# Mutating a nanobody against HmoA

The target is the heme-degrading monooxygenase HmoA from Actinomycetes: MRIEHALLSVKPSEQPEFEKAFPEAQQVIAKAPGFQFIDLLRDVKGGTYLLIVAWANDEAGANEFHASELYEQWTALLDPFLAQPQDSSLFELLSHYPG

The starting nanobody, numbered sequentially along its chain, is: QVQLVESGGGLVQAGGSLRLSCAASGFIFRIIRAHWYRQAPGKEREWVAAISRRGRTTHYADSVKGRFTISRDNAKNTVYLQMNSLKPEDTAVYYCNVQVVDEGGTWYNYWGQGTQVTVSS

Modelled complex:
Amino acid sequence: MRIEHALLSVKPSEQPEFEKAFPEAQQVIAKAPGFQFIDLLRDVKGGTYLLIVAWANDEAGANEFHASELYEQWTALLDPFLAQPQDSSLFELLSHYPG
Amino acid sequence: QVQLVESGGGLVQAGGSLRLSCAASGFIFRIIRAHWYRQAPGKEREWVAAISRRGRTTHYADSVKGRFTISRDNAKNTVYLQMNSLKPEDTAVYYCNVQVVDEGGTWYNYWGQGTQVTVSS
């Protein structure tokens, strides 16, 4: 499993509209092969958002999505809200300890 | 090792035109996706335009739609912003951002240093 962390720098004036629009973007990424789940987190101090996206594997997951037509739909929905492009990093899950 | 060289900014009268260029060097593969952003004095940086990997899809901020055109020349690893019917409110530093992917599938974003566009009334 791969975990994608993506930082979203949403303009403060656009944050309410961004949060309202996110469910539509969520439906786009949910169609991607290998998609497992997505969490949208807002920094408790304000200012940024974090996406946590889980992918079943790196070949069917994040890399294929970022190269796909679905990603073009994703960016078209989100770009108007962003002060910079989505800043993504991909992690290998080495350990998981459920509470 | 990737370098972006932005050019084409300057001082122009309202109603005029400018063409910005963003040339990428220092890597072997194509620009995957590109954006233009701008930051006006006293404002947050805002997205202006985007162009897809194949160049088939472009989209624009409402404030520039119909006046600005993003394009790319993949053979030259260059992205352009044609700015027509310029207004004083277009005055800003314009930044190019390019997204590339390495052979391992890792995505990287690279920024230019910015080019000043000043539109006088």
């Amino acid at each position: 499993m791969r975990i994608e962390h993506a930082l979203l720098s949403v303009k403060p004036s656009e944050q309410p509209e961004f949060e309202k629009a996110f469910p539509e973007a969520q439906q786009v990424i949910a169609k991607a092969p290998g998609f497992q789940f997505i969490d949208l987190l807002r920094d408790v101090k304000g200012g940024t958002y974090l996406l946590i996206v889980a992918w079943a594997n790196d070949e069917a997951g994040a890399n294929e999505f970022h190269a796909s037509e679905l990603y073009e739909q994703w960016t078209a929905l989100l770009d108007p809200f962003l002060a910079q492009p989505q800043d993504s990093s991909l992690f290998e899950l080495l350990s998981h300890y459920p509470g | 090792q990737v370098q972006l060289v932005e050019s084409g900014g300057g001082l122009v009268q309202a109603g005029g035109s400018l063409r910005l260029s963003c040339a990428a060097s220092g890597f072997i593969f194509r620009i995957i996706r590109a954006h233009w952003y701008r930051q006006a004095p006293g404002k947050e940086r805002e997205w202006v335009a985007a162009i897809s990997r194949r160049g088939r899809t472009t989209h624009y901020a409402d404030s520039v739609k119909g006046r600005f055109t993003i394009s790319r020349d993949n053979a030259k690893n260059t992205v352009y912003l044609q700015m027509n019917s310029l207004k004083p409110e277009d005055t800003a530093v314009y930044y190019c951002n390019v997204q590339v992917v390495d052979e391992g599938g890792t995505w990287y974003n690279y920024w230019g240093q910015g080019t000043q566009v000043t539109v006088s009334s």

Every structure and outcome here comes from a computer prediction of the interface, with nothing measured in a lab.

## A50→E

What happens when the small alanine at position 50 of CDR2 becomes glutamate? The mutation is predicted to diminish binding sharply.

Binder A50 only grazes target D79, and with glutamate the nanobody can no longer be placed reliably. A longer, negative side chain beside an aspartate probably brings both crowding and repulsion. The starting design remains the template, the best design so far, on which each trial is built and against which it is judged.

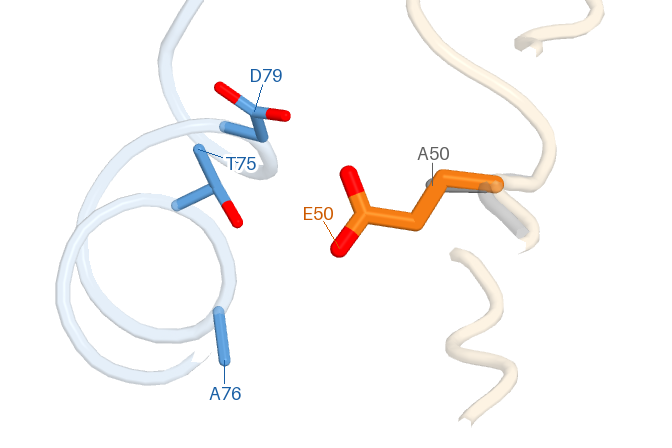
A50→E near target T75, A76 and D79, with the old side chain in gray, the new one in orange and target residues in blue. These views use one predicted model apiece and draw its polar contacts as dashes; the text goes by what most predictions agree on, which may be fewer bonds.

## R33→V and H59→M

How does the nanobody fare with valine at 33 in CDR1 and methionine at 59 in CDR2? Together they are predicted to diminish binding greatly.

In the template, binder R33 rests against target Y71 and forms a salt bridge with E72. Binder H59 lies against target A76 and D79, hydrogen-bonding to the latter. Neither hydrophobic replacement can reproduce those polar bonds, and no dependable pose emerges. Either mutation could be responsible, and both are dropped.

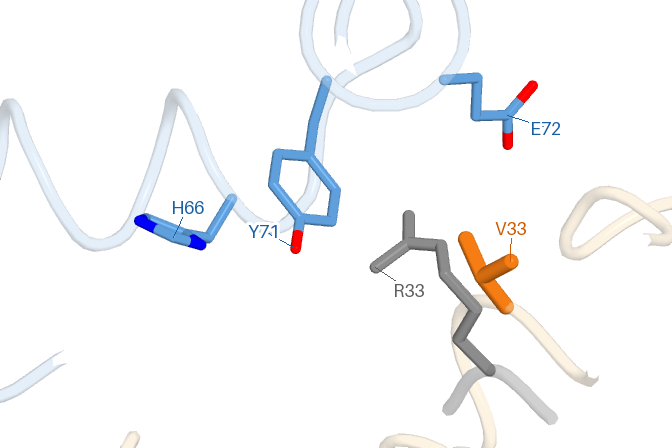
R33→V beside target H66, Y71 and E72.

## A50→L and S52→L

Suppose two small CDR2 residues both become leucine: what follows? The pair is predicted to diminish binding severely, so the template stays.

Binder A50 sits close to target D79, and binder S52 rests on target E72. The variant has no trustworthy pose. Since leucine is uncharged, limited room at 50 would explain both this trial and A50→E, although S52→L may contribute.

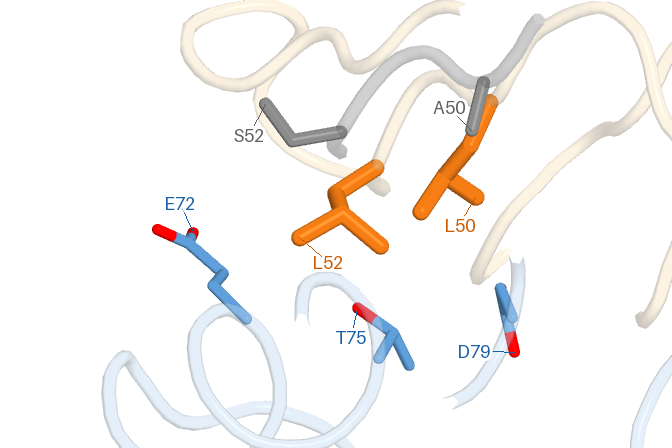
S52→L and A50→L with target E72, T75 and D79.

## R33→M and R54→K

What if the arginine at 33 in CDR1 becomes methionine, and the one at 54 in CDR2 becomes lysine? This is predicted to boost binding, and both mutations enter the template.

Binder M33 gives up the salt bridge to target E72, but keeps contact with Y71 and adds T75. Position 54 has no lasting contact before or after. A long, flexible hydrophobic chain may fit this patch better than a short, branched valine, but each was tried with a different companion, so the comparison is loose.

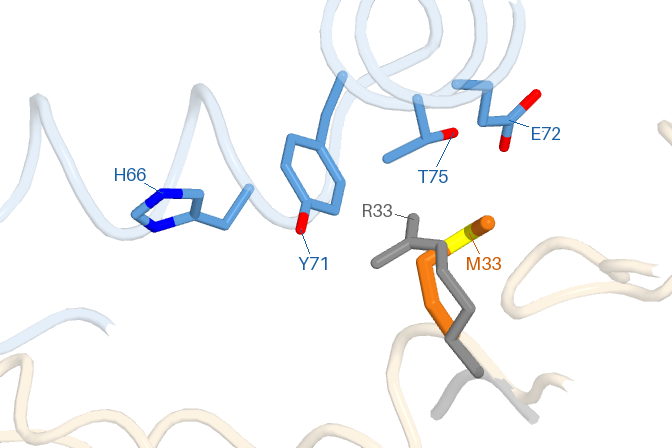
R33→M among target H66, Y71, E72 and T75.

## V101→I

What does one more carbon at position 101 of CDR3 do? It is predicted to boost binding, and I101 is carried forward.

Neither side chain touches the target consistently in this comparison, so direct contacts do not explain the gain. Elsewhere, binder I32 now settles against target Y71, which may reflect a small adjustment of the loops.

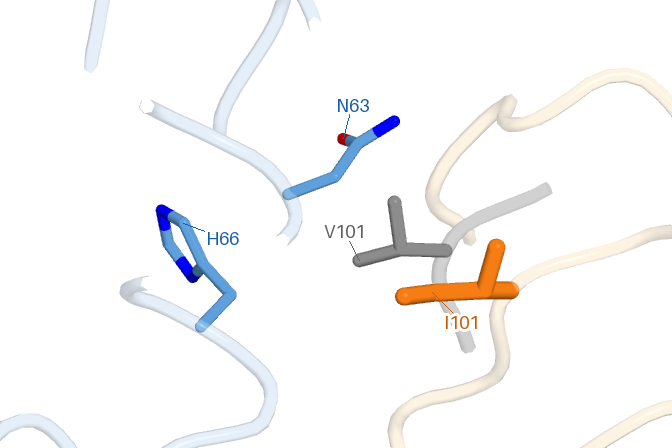
V101→I near target N63 and H66.

## G55→S

And if the glycine at 55 in CDR2 becomes serine? The change is predicted to boost binding and joins the template.

Neither residue holds a contact with the target here. Serine allows fewer backbone shapes than glycine and might steady the loop, but the contacts offer no explanation.

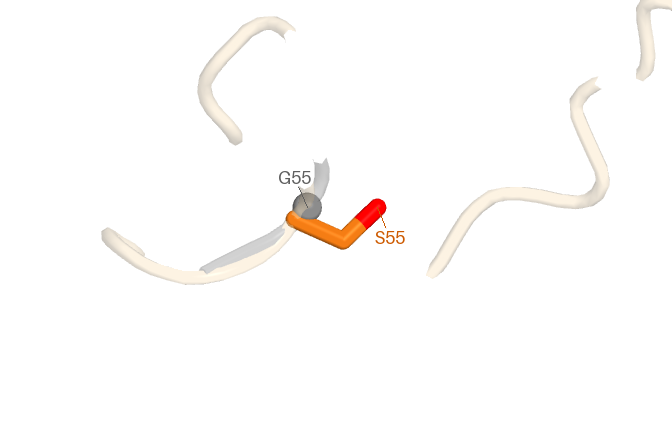
G55→S, with no target residue close enough to be drawn.

## T106→N and W107→L

What comes of placing asparagine at 106 and leucine at 107 in CDR3? These mutations are predicted to boost binding, and both are kept.

Binder W107 spreads across target E4, A62, N63, H66 and S88 to L90. The smaller L107 still meets target H66 and forms a backbone-to-backbone hydrogen bond with S88. Where binder T106 has no stable contact, N106 lies against target S89 and hydrogen-bonds to the L90 backbone.

Farther away, binder N109 gains packing and a hydrogen bond to the backbone of target P85. Binder S55 bonds to target E72, while binder T57 stops packing there. CDR3 seems to fit more closely along the target strand, though neither mutation can be credited alone.

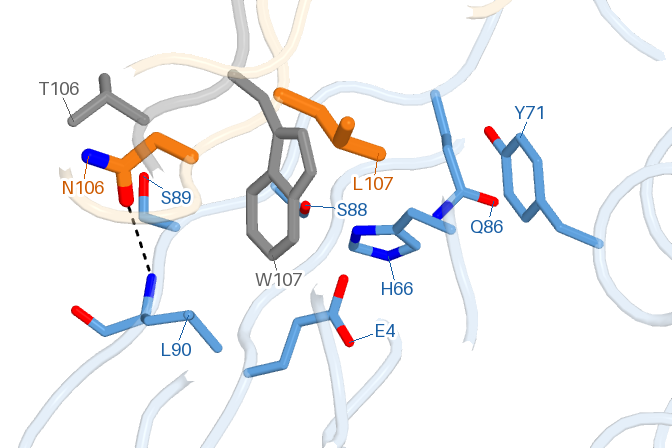
W107→L and T106→N with target residues including H66, S88, S89 and L90.

## S52→R and S55→R

How do arginines compare with the serines at 52 and 55 in CDR2? They are predicted to diminish binding, and the template keeps its serines.

Both serines hydrogen-bond to target E72. Binder R52 instead forms a salt bridge with it and bonds to the backbone of target H66 and A67, while binder R55 pairs with target E69. These contacts look attractive and do not explain the loss. Immobilizing long side chains and stripping away their water may cost more than the salt bridges return.

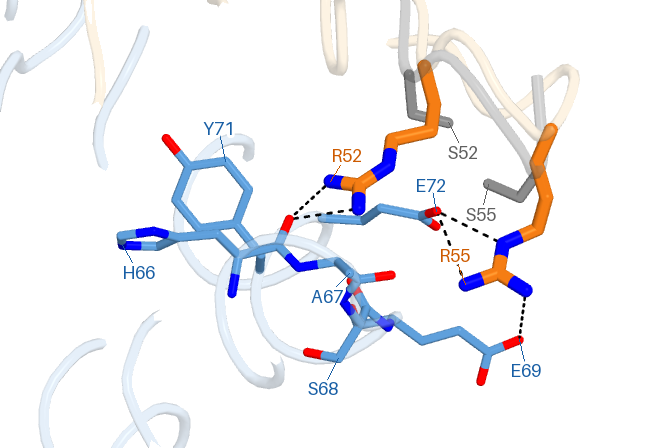
S52→R and S55→R with target residues including H66, A67, E69 and E72.

## F29→P, R53→V and G104→Y

What results from proline in CDR1, valine in CDR2 and tyrosine in CDR3 all at once? The combination is predicted to boost binding and becomes the template.

Binder positions 29 and 53 make no persistent contact in either form. Position 104 merely brushes the target, at E59 and L90 before and N63 and L90 after. The new hydrogen bonds arise nearby: binder S55 reaches target E69, and the backbones of binder E103 and G105 bond to target N63 and H66, respectively. Altered loop shape is a plausible cause, with each mutation's share unknown.

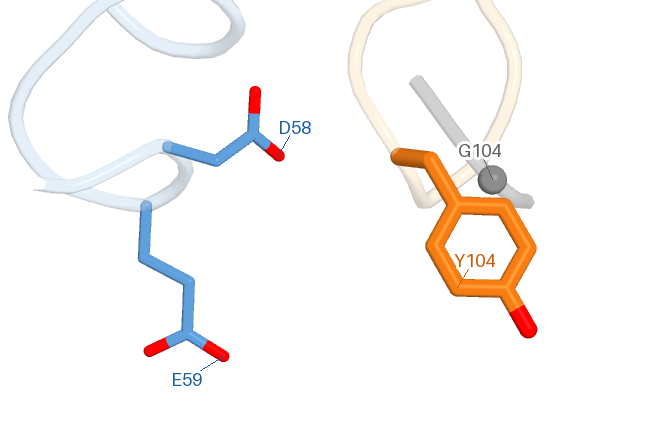
G104→Y near target D58 and E59.

## I32→L and H35→Y

Within CDR1, what is the effect of leucine at 32 and tyrosine at 35? Predicted binding is about the same, and neither is adopted.

Binder residue 32 shifts from target Y71 to H66. Binder Y35 keeps histidine's contact with target P85 and adds packing and a hydrogen bond at D79. Meanwhile, binder M33, S55 and E103 lose their links to target T75, E69 and N63, so gains and losses may cancel.

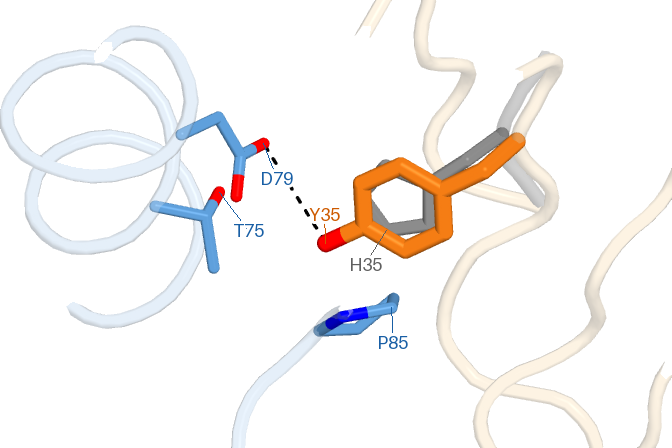
H35→Y with target T75, D79 and P85.

## H35→K

What about lysine alone at that CDR1 position? It is predicted to leave binding essentially unchanged, so H35 stays.

Binder K35 trades contact with target P85 for a salt bridge to D79. Binder R45 gains a hydrogen bond to target Q84, while binder S55 and N109 lose theirs to target E69 and P85. The new charge pair appears to replace existing interactions without adding to them.

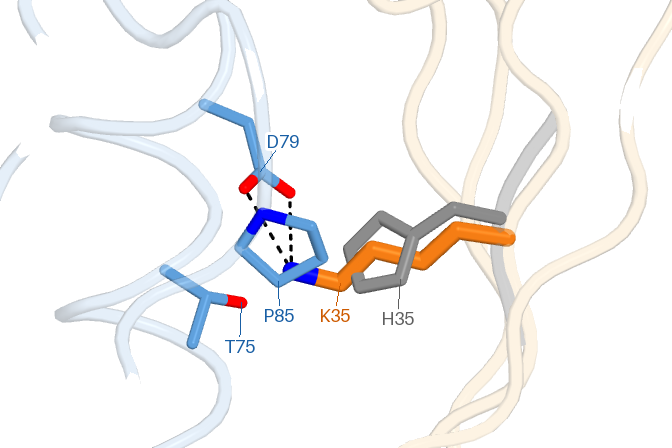
H35→K with target T75, D79 and P85.

## N106→S

How does shortening asparagine to serine at 106 in CDR3 play out? Binding is predicted to hold about level, and the template is unchanged.

Binder N106 hydrogen-bonds to the backbone of target L90, whereas serine only skims S88 to L90. Binder M33 and S55 also let go of target T75 and E69. The asparagine's bond thus seems dispensable in this template.

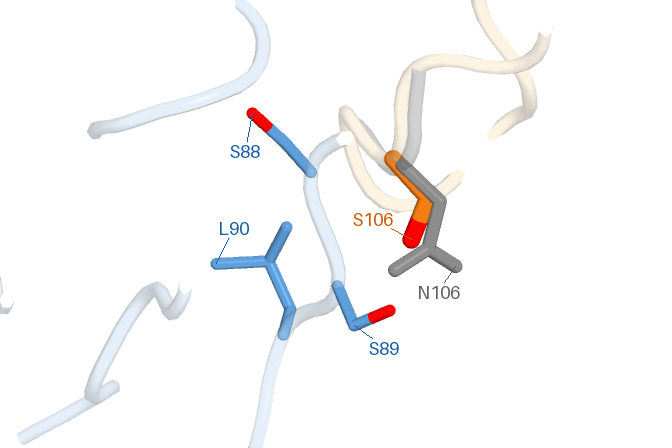
N106→S alongside target S88, S89 and L90.

## T57→N

What happens when asparagine replaces threonine at 57 in CDR2? No real change in binding is predicted, and T57 remains.

Either binder residue hydrogen-bonds to target E72, which suggests that both neutral donors can fill the role. The contacts of binder M33 with target T75 and binder S55 with target E69 again disappear at no evident cost.

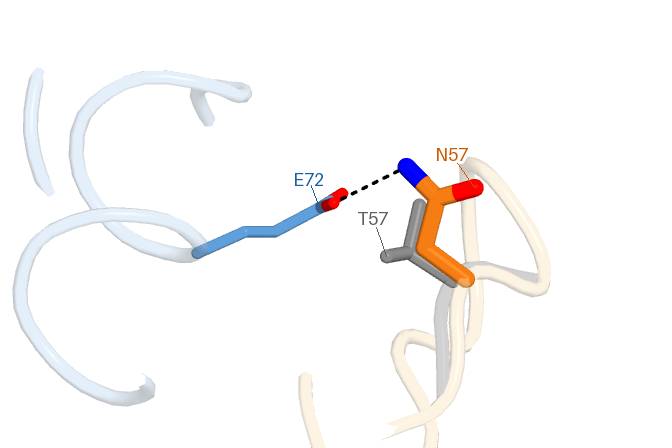
T57→N beside target E72.

## N109→G

What if position 109 in CDR3 becomes glycine? Predicted binding stays much the same, and the template retains N109.

Binder N109 rests on target P85 and hydrogen-bonds to D87 and to the backbone of P85 and Q86. Glycine hardly reaches D87, and binder S55 loses its bond to target E69. The contacts do not explain this tolerance, though exposed hydrogen bonds often gain little over bonds to water.

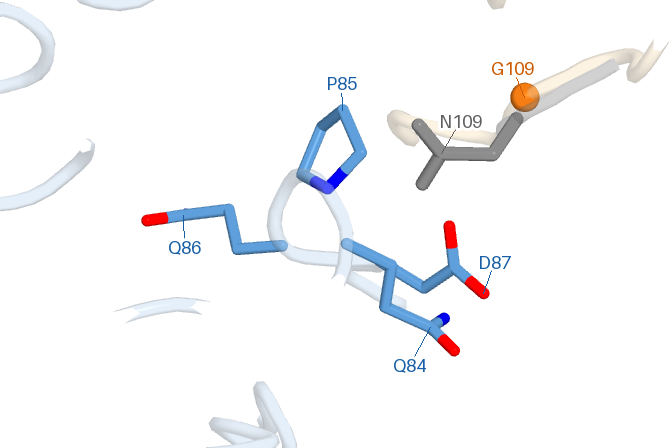
N109→G with target Q84, P85, Q86 and D87.

## H35→N, N97→F and N109→E

How does asparagine at 35 in CDR1 combine with phenylalanine at 97 and glutamate at 109 in CDR3? The set is predicted to diminish binding drastically and is discarded.

All three original binder residues lie against target P85, and the variant has no reliable placement. Other replacements at 35 and 109 are tolerated, so crowding by F97 is one suspect. Repulsion between binder E109 and target D87 is another, and the trial cannot separate them or clear N35.

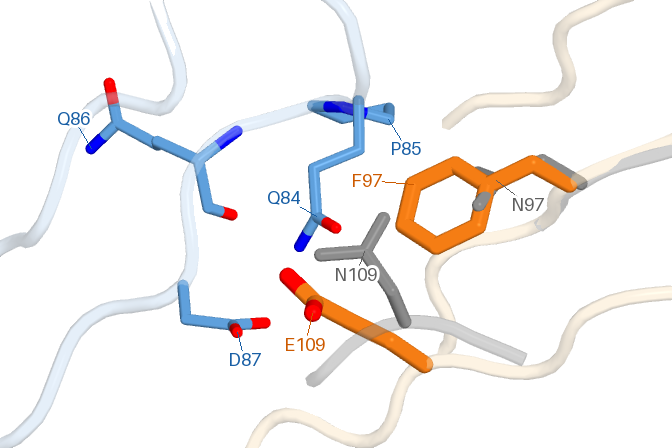
N109→E and N97→F laid onto the template's pose, with target Q84, P85, Q86 and D87.

## G105→V, N106→A and L107→R

What do valine, alanine and arginine do at these consecutive CDR3 positions? They are predicted to diminish binding steeply and are not kept.

Binder G105's backbone bond to target H66 gives way to valine packing against A62, N63, H66 and L90. Binder A106 loses the bond to target L90. Binder R107 keeps the backbone pairing with target S88, adding a salt bridge to E4 and hydrogen bonds to H66, Y71 and S88. Elsewhere, binder M33 and Q99 stop packing on target T75 and Y71, and binder S55 releases target E69.

The contacts alone do not account for so large a drop. Valine may distort a turn that needs glycine, or arginine may be costly to bury in leucine's place.

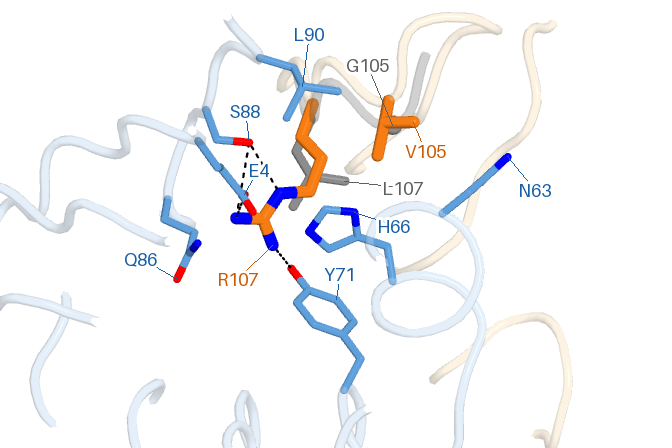
L107→R and G105→V with target residues including E4, H66, Y71 and S88.

## The resulting nanobody

The best design overall carries F29→P, R33→M, R53→V, R54→K, G55→S, V101→I, G104→Y, T106→N and W107→L. It is predicted to bind far better than the start, with a confidently modelled interface.

Its sequence is: QVQLVESGGGLVQAGGSLRLSCAASGFIPRIIMAHWYRQAPGKEREWVAAISVKSRTTHYADSVKGRFTISRDNAKNTVYLQMNSLKPEDTAVYYCNVQVIDEYGNLYNYWGQGTQVTVSS

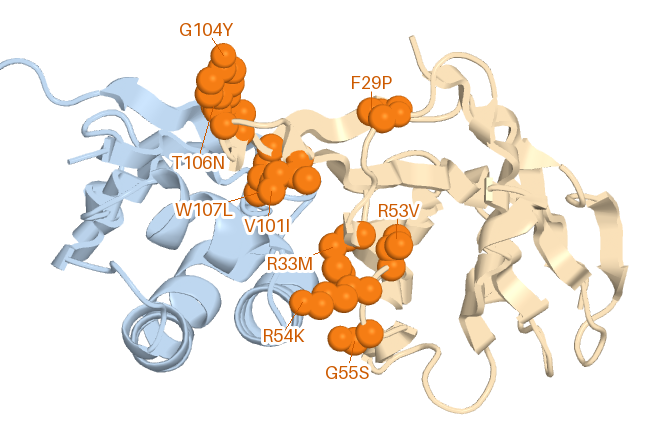
The whole final complex, with the target in pale blue, the binder in pale orange and side chains that differ from the start as orange spheres.

## What HmoA wants from a binder

The predictions favor hydrophobic side chains against target N63, H66, Y71 and T75, supplied by binder I32, M33, I101 and L107. They also favor a CDR3 whose backbone bonds to target N63, H66 and S88, with glycine retained at 105. Around target E72, they favor small, neutral hydrogen-bond donors at binder positions 52, 55 and 57.

Target P85 is surrounded by binder H35, Y37, N97 and W111, while binder W47 covers target D79 and P80. These framework aromatics are never mutated, so their importance is inferred from contacts alone. Binder positions 35, 57, 106 and 109 accept some substitutions without predicted gain.

The predictions argue for keeping binder position 50 small and uncharged, and against paired arginines at 52 and 55. V33, L52, M59, F97, V105, R107 and E109 also deserve caution, though each appears only in combination. Extra salt bridges are no guarantee of better predicted binding, and mutations that scarcely touch the target can still improve it.